Nanobody variants against an ABM domain-containing protein

The nanobody covered a helical stretch, a short loop and the adjoining strand of its target, an ABM domain-containing protein from Pseudomonadota. All structures and outcomes were computed, and none was confirmed by experiment.

Target: MIIRSAVLEGEVPEADRAHFDRQMRETVLPAIRRYPGIRDVKLRWAAEQEAGAPPVYVVFDLHFDSLEAMHQALASEIRQEVRQQLGTIMPLFQGRVYHLVMSQDA

Starting binder: EVQLVESGGGLVQPGRSLTLSCAASGFTVSTWIMGWYRQAPGKQRELVAAIWLGGTYYADSVKGRFTISRDNAKNSIYLQMNSLRPEDTALYYCAAKYISGPKKYWGQGTQVTVSS

Co-folded model of the target and the binder:
């Protein structure tokens, strides 16, 4: 199992937070579910930040059977739709986004 | 080195239009988050419009009146400001950020003044 995580490290200003979160849940997440070959996608929202930990806001975990399946999905036209939807709200995000691609033991 | 140079500011009457330009060097605007911010006297700097990967954002106060665009060949972004109001008076800044980088880069700003 391959998990591709998009980690949003930072914050959204309070006035924009409800809109940002709603768009992630209601627009971006459903588009991600349409990636070809994707097995699952989970949103994990930060519940608590321990001292010394990075200020993670939300993580998207995309589940694939293999690296090949992941690369095929990311080469699809669905990726352009996901990027366009992210483009409407990611400018509100104050921070950085990075990806972790990890293999999950059975 | 990343540089952003704004131009196109000036004094205009209410109801008129103005186009701001931001020429970028040191990076390619097509893959970065590009935005226009403004700061009126005594107020906090606010995001007005942004463009990233074909998606756009507009503050509610400017929706329907302002349009952000990108010209990859000129490595520039623009802000078309229509139906200008006195409350649009501000110093307008171009800003750039790469999504995975920690730093936001700023231009020096261009003044827009809307008055009779």
């Amino acid at each position: 199992m391959i998990i591709r995580s998009a980690v949003l490290e930072g914050e959204v200003p309070e006035a924009d937070r409800a809109h940002f979160d709603r768009q992630m849940r209601e627009t971006v997440l459903p588009a991600i579910r349409r990636y070809p070959g994707i097995r699952d996608v989970k949103l994990r929202w930060a519940a608590e930040q321990e001292a010394g930990a990075p200020p993670v806001y939300v993580v998207f975990d995309l589940h694939f059977d293999s690296l090949e399946a992941m690369h095929q999905a990311l080469a699809s036209e669905i990726r352009q739709e996901v990027r366009q939807q992210l483009g409407t709200i990611m400018p509100l995000f104050q921070g950085r986004v990075y990806h972790l691609v990890m293999s999950q033991d059975a | 080195e990343v540089q952003l140079v704004e131009s196109g500011g000036g004094l205009v009457q209410p109801g008129r239009s103005l186009t701001l330009s931001c020429a970028a060097s040191g990076f390619t605007v097509s893959t970065w988050i590009m935005g226009w911010y403004r700061q009126a006297p005594g107020k906090q700097r606010e995001l007005v419009a942004a463009i990233w990967l074909g998606g756009t954002y507009y503050a509610d106060s400017v929706k329907g009146r302002f349009t952000i665009s990108r010209d990859n060949a000129k490595n520039s972004i623009y802000l078309q400001m229509n139906s200008l109001r006195p409350e649009d008076t501000a110093l307008y800044y171009c800003a750039a950020k790469y999504i995975s980088g920690p730093k936001k880069y700023w231009g020096q700003g261009t003044q827009v003044t809307v008055s009779s």

Numbering is sequential along each chain, and residues belong to the binder unless marked as the target's. Initially, I33 of CDR1, framework L47 and A50 of CDR2 gathered around target P91. Other CDR2 residues lay along the helical stretch, while K97 and I99 of CDR3 hydrogen-bonded to the strand's backbone.

Design 1. L53Y replaced a CDR2 leucine resting on target R83, and K104R a CDR3 lysine with no stable contact. With both mutations, the modelled complex seemed more tightly bound, and this became the running best. Y53 stayed on target R83, R104 grazed target P91 and F93, and I33 gained target M90. An aromatic ring may suit arginine's flat guanidinium group, although neither mutation was tested alone.

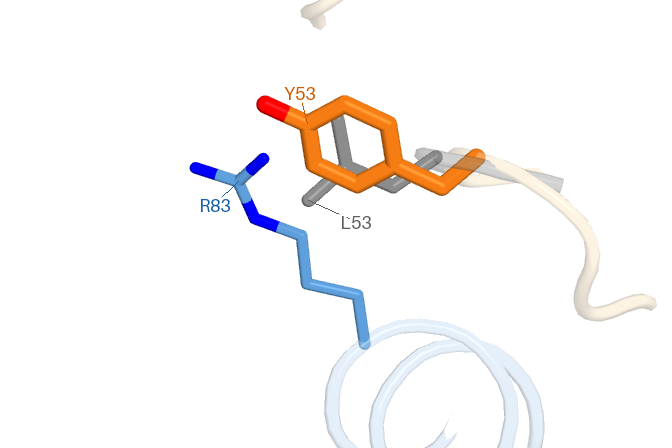
L53Y beside target R83, with the old side chain gray, the new one orange and the target blue. These views use one predicted model apiece and draw its polar contacts as dashes; the discussion ignores those that don't recur across predictions.

Design 2. W52I replaced the tryptophan covering target L86, G87 and M90. T56Y and S100F changed residues that brushed the helical stretch and strand, respectively. Their net effect was to leave predicted binding about as it was, and they were not kept. I52 met target G87 and P91, while F100 contacted target V97 and H99 and took over I99's backbone bond. Gains on the strand may have offset the lost tryptophan.

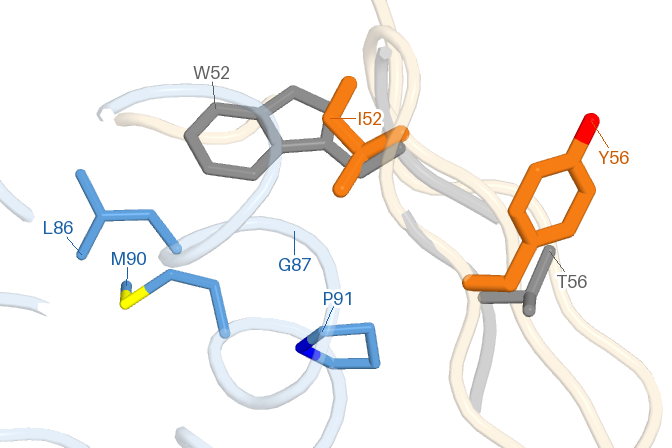
W52I and T56Y with target L86, G87, M90 and P91.

Design 3. W52M replaced the same tryptophan, K97Y the lysine bonded to target G95, and S100A a serine skimming target R96 and V97. This variant was expected to bind far more weakly than the running best. It could not be placed reliably, perhaps because its holds on helix and strand were disturbed together.

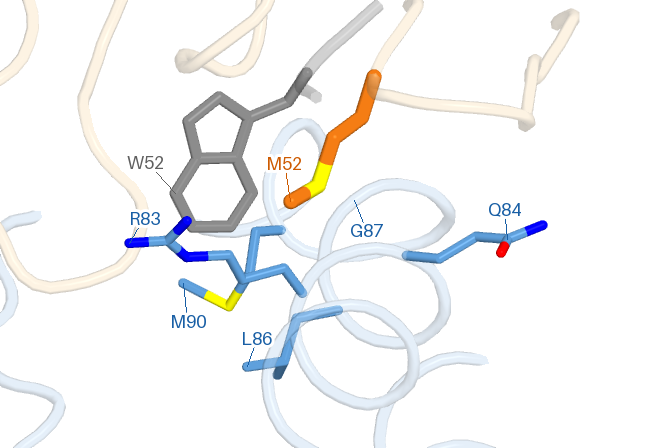
W52M with target R83, Q84, L86, G87 and M90.

Design 4. A50W enlarged the alanine against target P91, and Y57A removed the ring lying on target L92. In the modelled complex, the variant bound far less favorably than the running best. Its position was uncertain, but crowding at the proline and lost hydrophobic contact were both plausible causes.

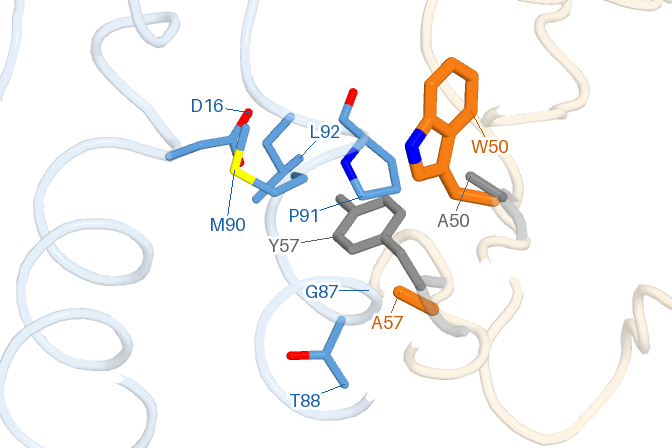
A50W and Y57A, overlaid on the earlier pose, near target P91 and L92.

Design 5. Y57L changed the tyrosine on target L92, and K97Q the hydrogen-bond donor to target G95. Once the binder took these on, its predicted engagement was severely impaired. No dependable arrangement emerged. Leucine offers less surface than tyrosine, and glutamine lacks lysine's reach and charge, so either could have been responsible.

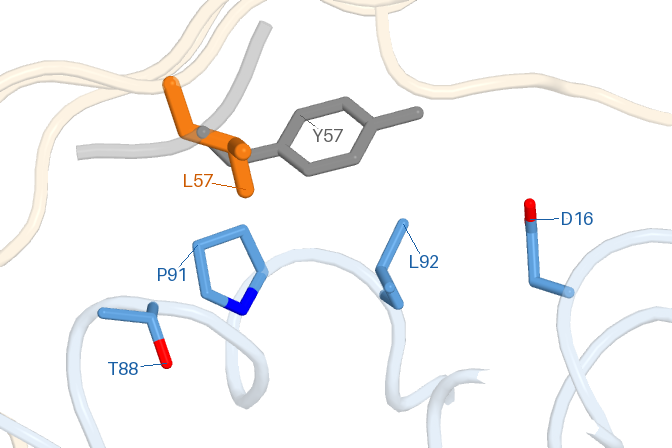
Y57L with target D16, T88, P91 and L92.

Design 6. G54E replaced a glycine grazing target Q84, and S100F the serine beside target R96 and V97. With this pair, the modelled complex seemed more loosely bound. F100 again lay against target V97 and H99, whereas E54 gained nothing. The CDR2 turn may need glycine's backbone freedom.

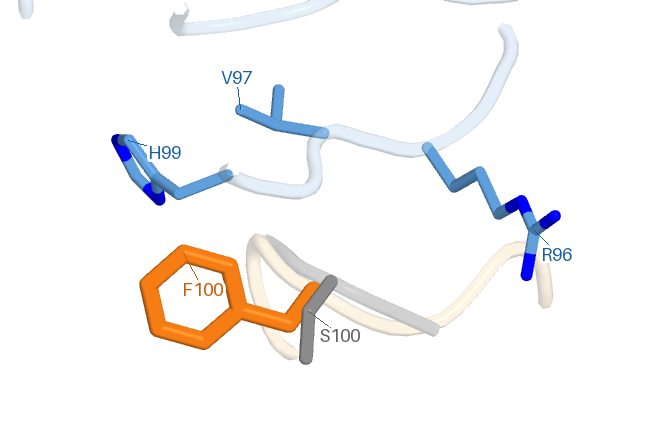
S100F with target R96, V97 and H99.

Design 7. S100Q lengthened that lightly touching serine, and P102R replaced a CDR3 proline with no persistent contact. Their effect was to boost predicted binding, and both were carried forward. Q100 remained peripheral, while R102 lay against target R96 and formed a salt bridge with target E9. These added contacts plausibly contributed.

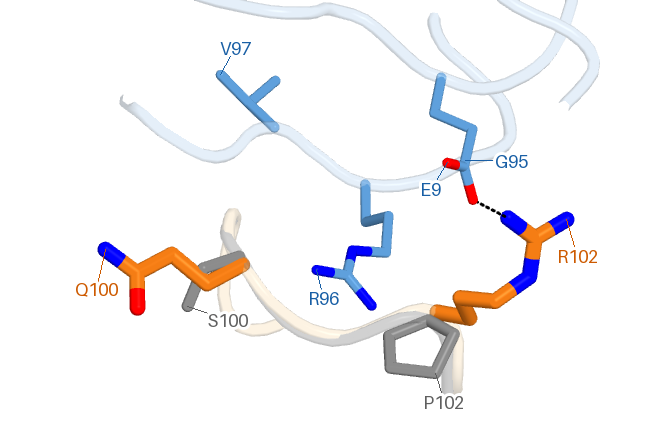
P102R and S100Q with target E9, G95, R96 and V97.

Design 8. T28P altered a CDR1 residue outside the interface, W52L shrank the side chain on target L86, G87 and M90, and Q100S restored serine at the strand's margin. The variant was expected to bind more weakly than the running best. L52 retained target G87 and M90 but lost target L86, suggesting that leucine was too small to span the patch.

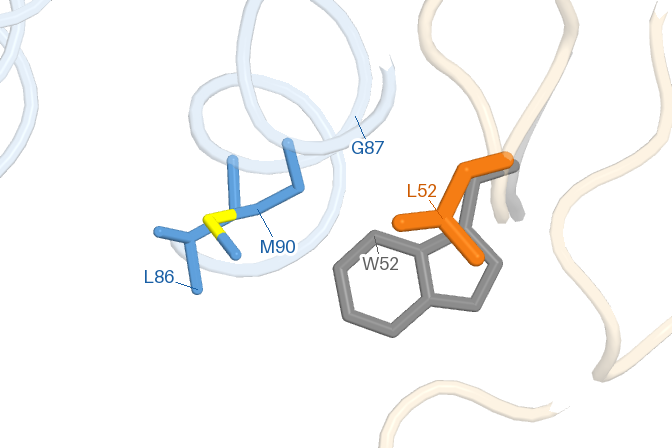
W52L with target L86, G87 and M90.

Design 9. G55Y replaced a glycine skimming target Q84, G87 and T88, and Q100Y the glutamine near target R96 and V97. As modelled, the variant bound far less favorably than the running best. It had no well-defined placement. Because design 2 had accommodated a ring at position 100, crowding at position 55 seemed the likelier cause.

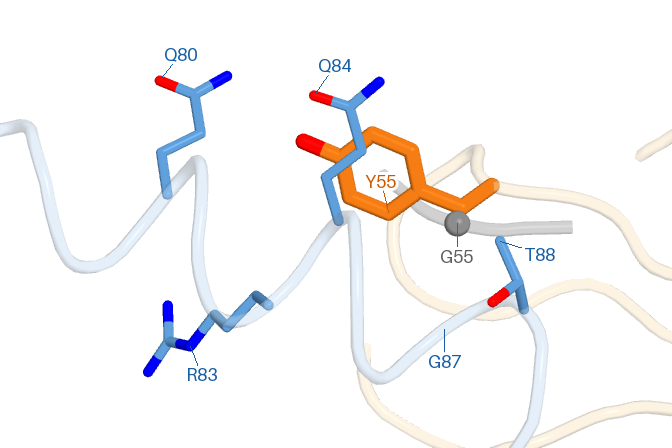
G55Y with target Q80, R83, Q84, G87 and T88.

Design 10. T56P changed a threonine brushing target G87 and T88, while Y57I and K97D replaced the partners of target L92 and G95. When the binder acquired all three, its predicted engagement fell sharply. The contacts could not be assigned. Proline may have distorted CDR2, isoleucine lacks a ring, and aspartate's carboxylate cannot donate lysine's hydrogen bond.

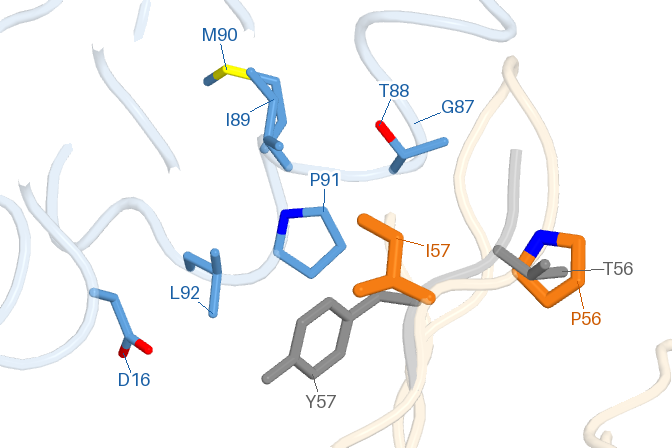
Y57I and T56P, overlaid on the earlier pose, near target G87, T88 and L92.

Design 11. Y53R replaced the tyrosine on target R83, and G54Q the glycine beside target Q84. With these mutations, the computed complex seemed much more loosely bound. Both new side chains packed against those same partners, but R53 brought two positive charges together. Repulsion, the loss of glycine, or both probably outweighed the extra packing.

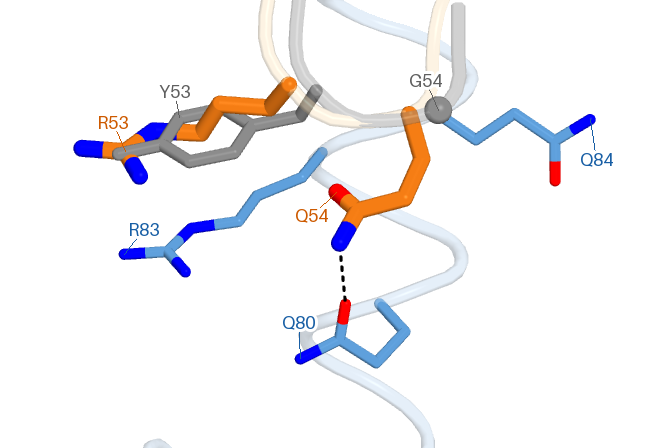
Y53R and G54Q with target Q80, R83 and Q84.

Design 12. Y53D and Y57Q removed the rings on target R83 and L92, and G101E replaced a glycine grazing target G95 and R96. Together they greatly reduced predicted binding. D53 formed a salt bridge with target R83, but Q57 met target T88 instead of L92, L47 lost target P91, and R102 switched from target E9 to E11. Charge pairing apparently could not replace the hydrophobic contacts.

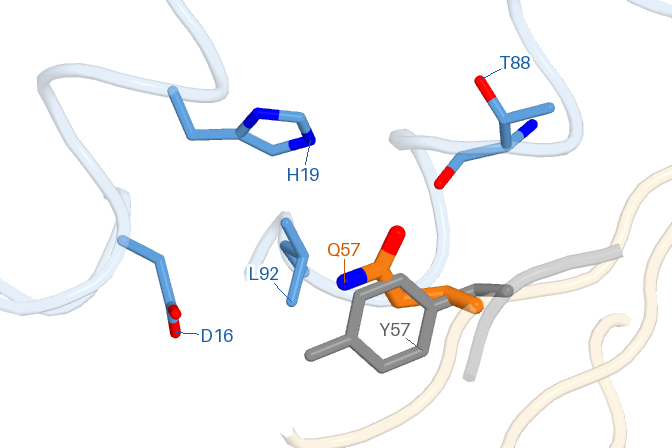
Y57Q with target D16, H19, T88 and L92.

Design 13. A50L added bulk against target P91, and Y53Q removed the ring from target R83. The variant was expected to bind far more weakly than the running best. No reliable binding geometry was found. As in design 4, position 50 may have lacked room, although the lost tyrosine could also have mattered.

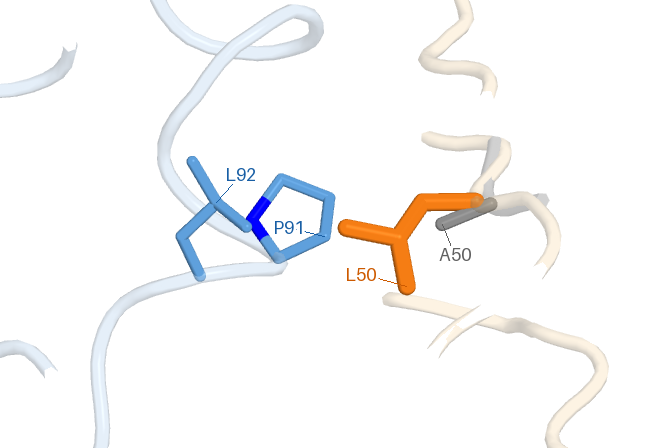
A50L, overlaid on the earlier pose, with target P91 and L92.

Design 14. W52I replaced the tryptophan over target L86, G87 and M90, and R102S the arginine engaging target E9 and R96. In the modelled complex, the variant bound far less favorably than the running best. I52 held only target G87, and S102 scarcely reached target R96. Y57 gained target P91, but unlike in design 2, no new strand contact was available to compensate.

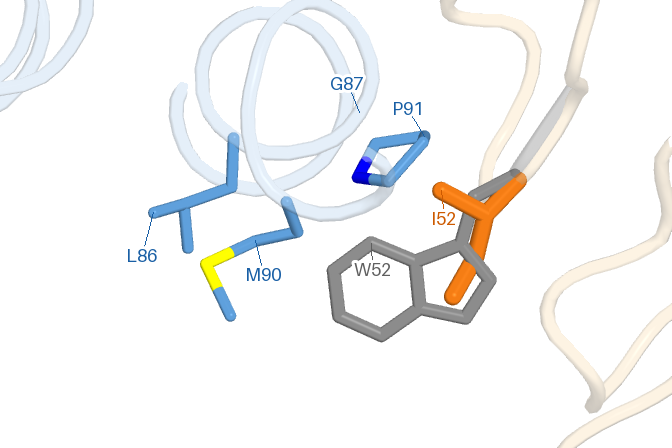
W52I with target L86, G87, M90 and P91.

Design 15. T28P changed the noncontacting threonine, G101S the glycine skimming target G95 and R96, and R102P the arginine paired with target E9. Once the binder took these on, its predicted engagement was enhanced, making this the running best. The salt bridge was gone and S101 stayed peripheral, but P102 now nestled against target G95 and R96. A stiffer CDR3 may have fitted the strand better, though no mutation was isolated.

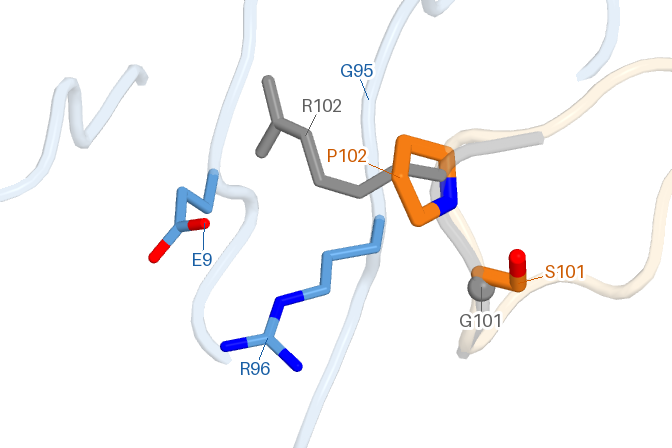
R102P and G101S with target E9, G95 and R96.

Design 16. A50Y enlarged the alanine on target P91, while G55Q and T56S changed residues lightly touching target G87 and T88. With all three, the modelled complex seemed far more loosely bound. Its arrangement was unresolved, consistent with the crowding suspected earlier at positions 50 and 55.

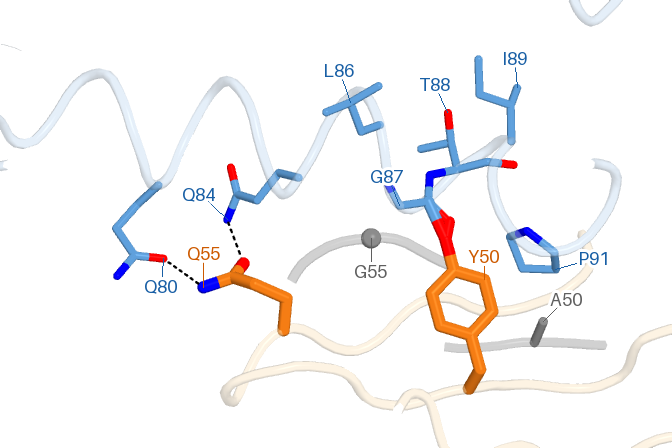
A50Y and G55Q, overlaid on the earlier pose, near target Q84, G87, T88 and P91.

Design 15 ranked best overall, with a confidently modelled interface and far better predicted binding than the start. It carried T28P, L53Y, S100Q, G101S and K104R.

Final binder: EVQLVESGGGLVQPGRSLTLSCAASGFPVSTWIMGWYRQAPGKQRELVAAIWYGGTYYADSVKGRFTISRDNAKNSIYLQMNSLRPEDTALYYCAAKYIQSPKRYWGQGTQVTVSS

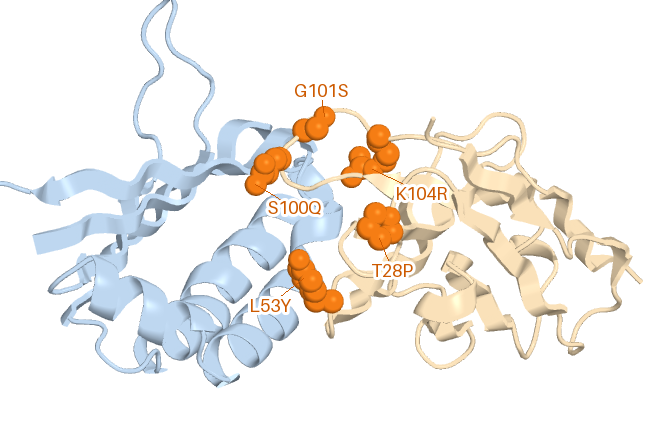
The final complex, with the target pale blue, the binder pale orange and side chains differing from the start as orange spheres.

On the helical stretch, the predictions favored close hydrophobic and aromatic packing: I33, L47 and a small A50 around target P91, a broad W52 across target L86, G87 and M90, and Y53 and Y57 on target R83 and L92. On the strand, they favored K97 donating a hydrogen bond to target G95, I99 pairing backbones with target V97, and a compact P102 against target G95 and R96. A salt bridge to target E9 was dispensable.

Although mutations always came in groups, the predictions argued against enlarging A50, G54 or G55, replacing Y57 or K97, and placing a positive charge against target R83. A smaller residue at position 52 was tolerated only alongside new strand contacts.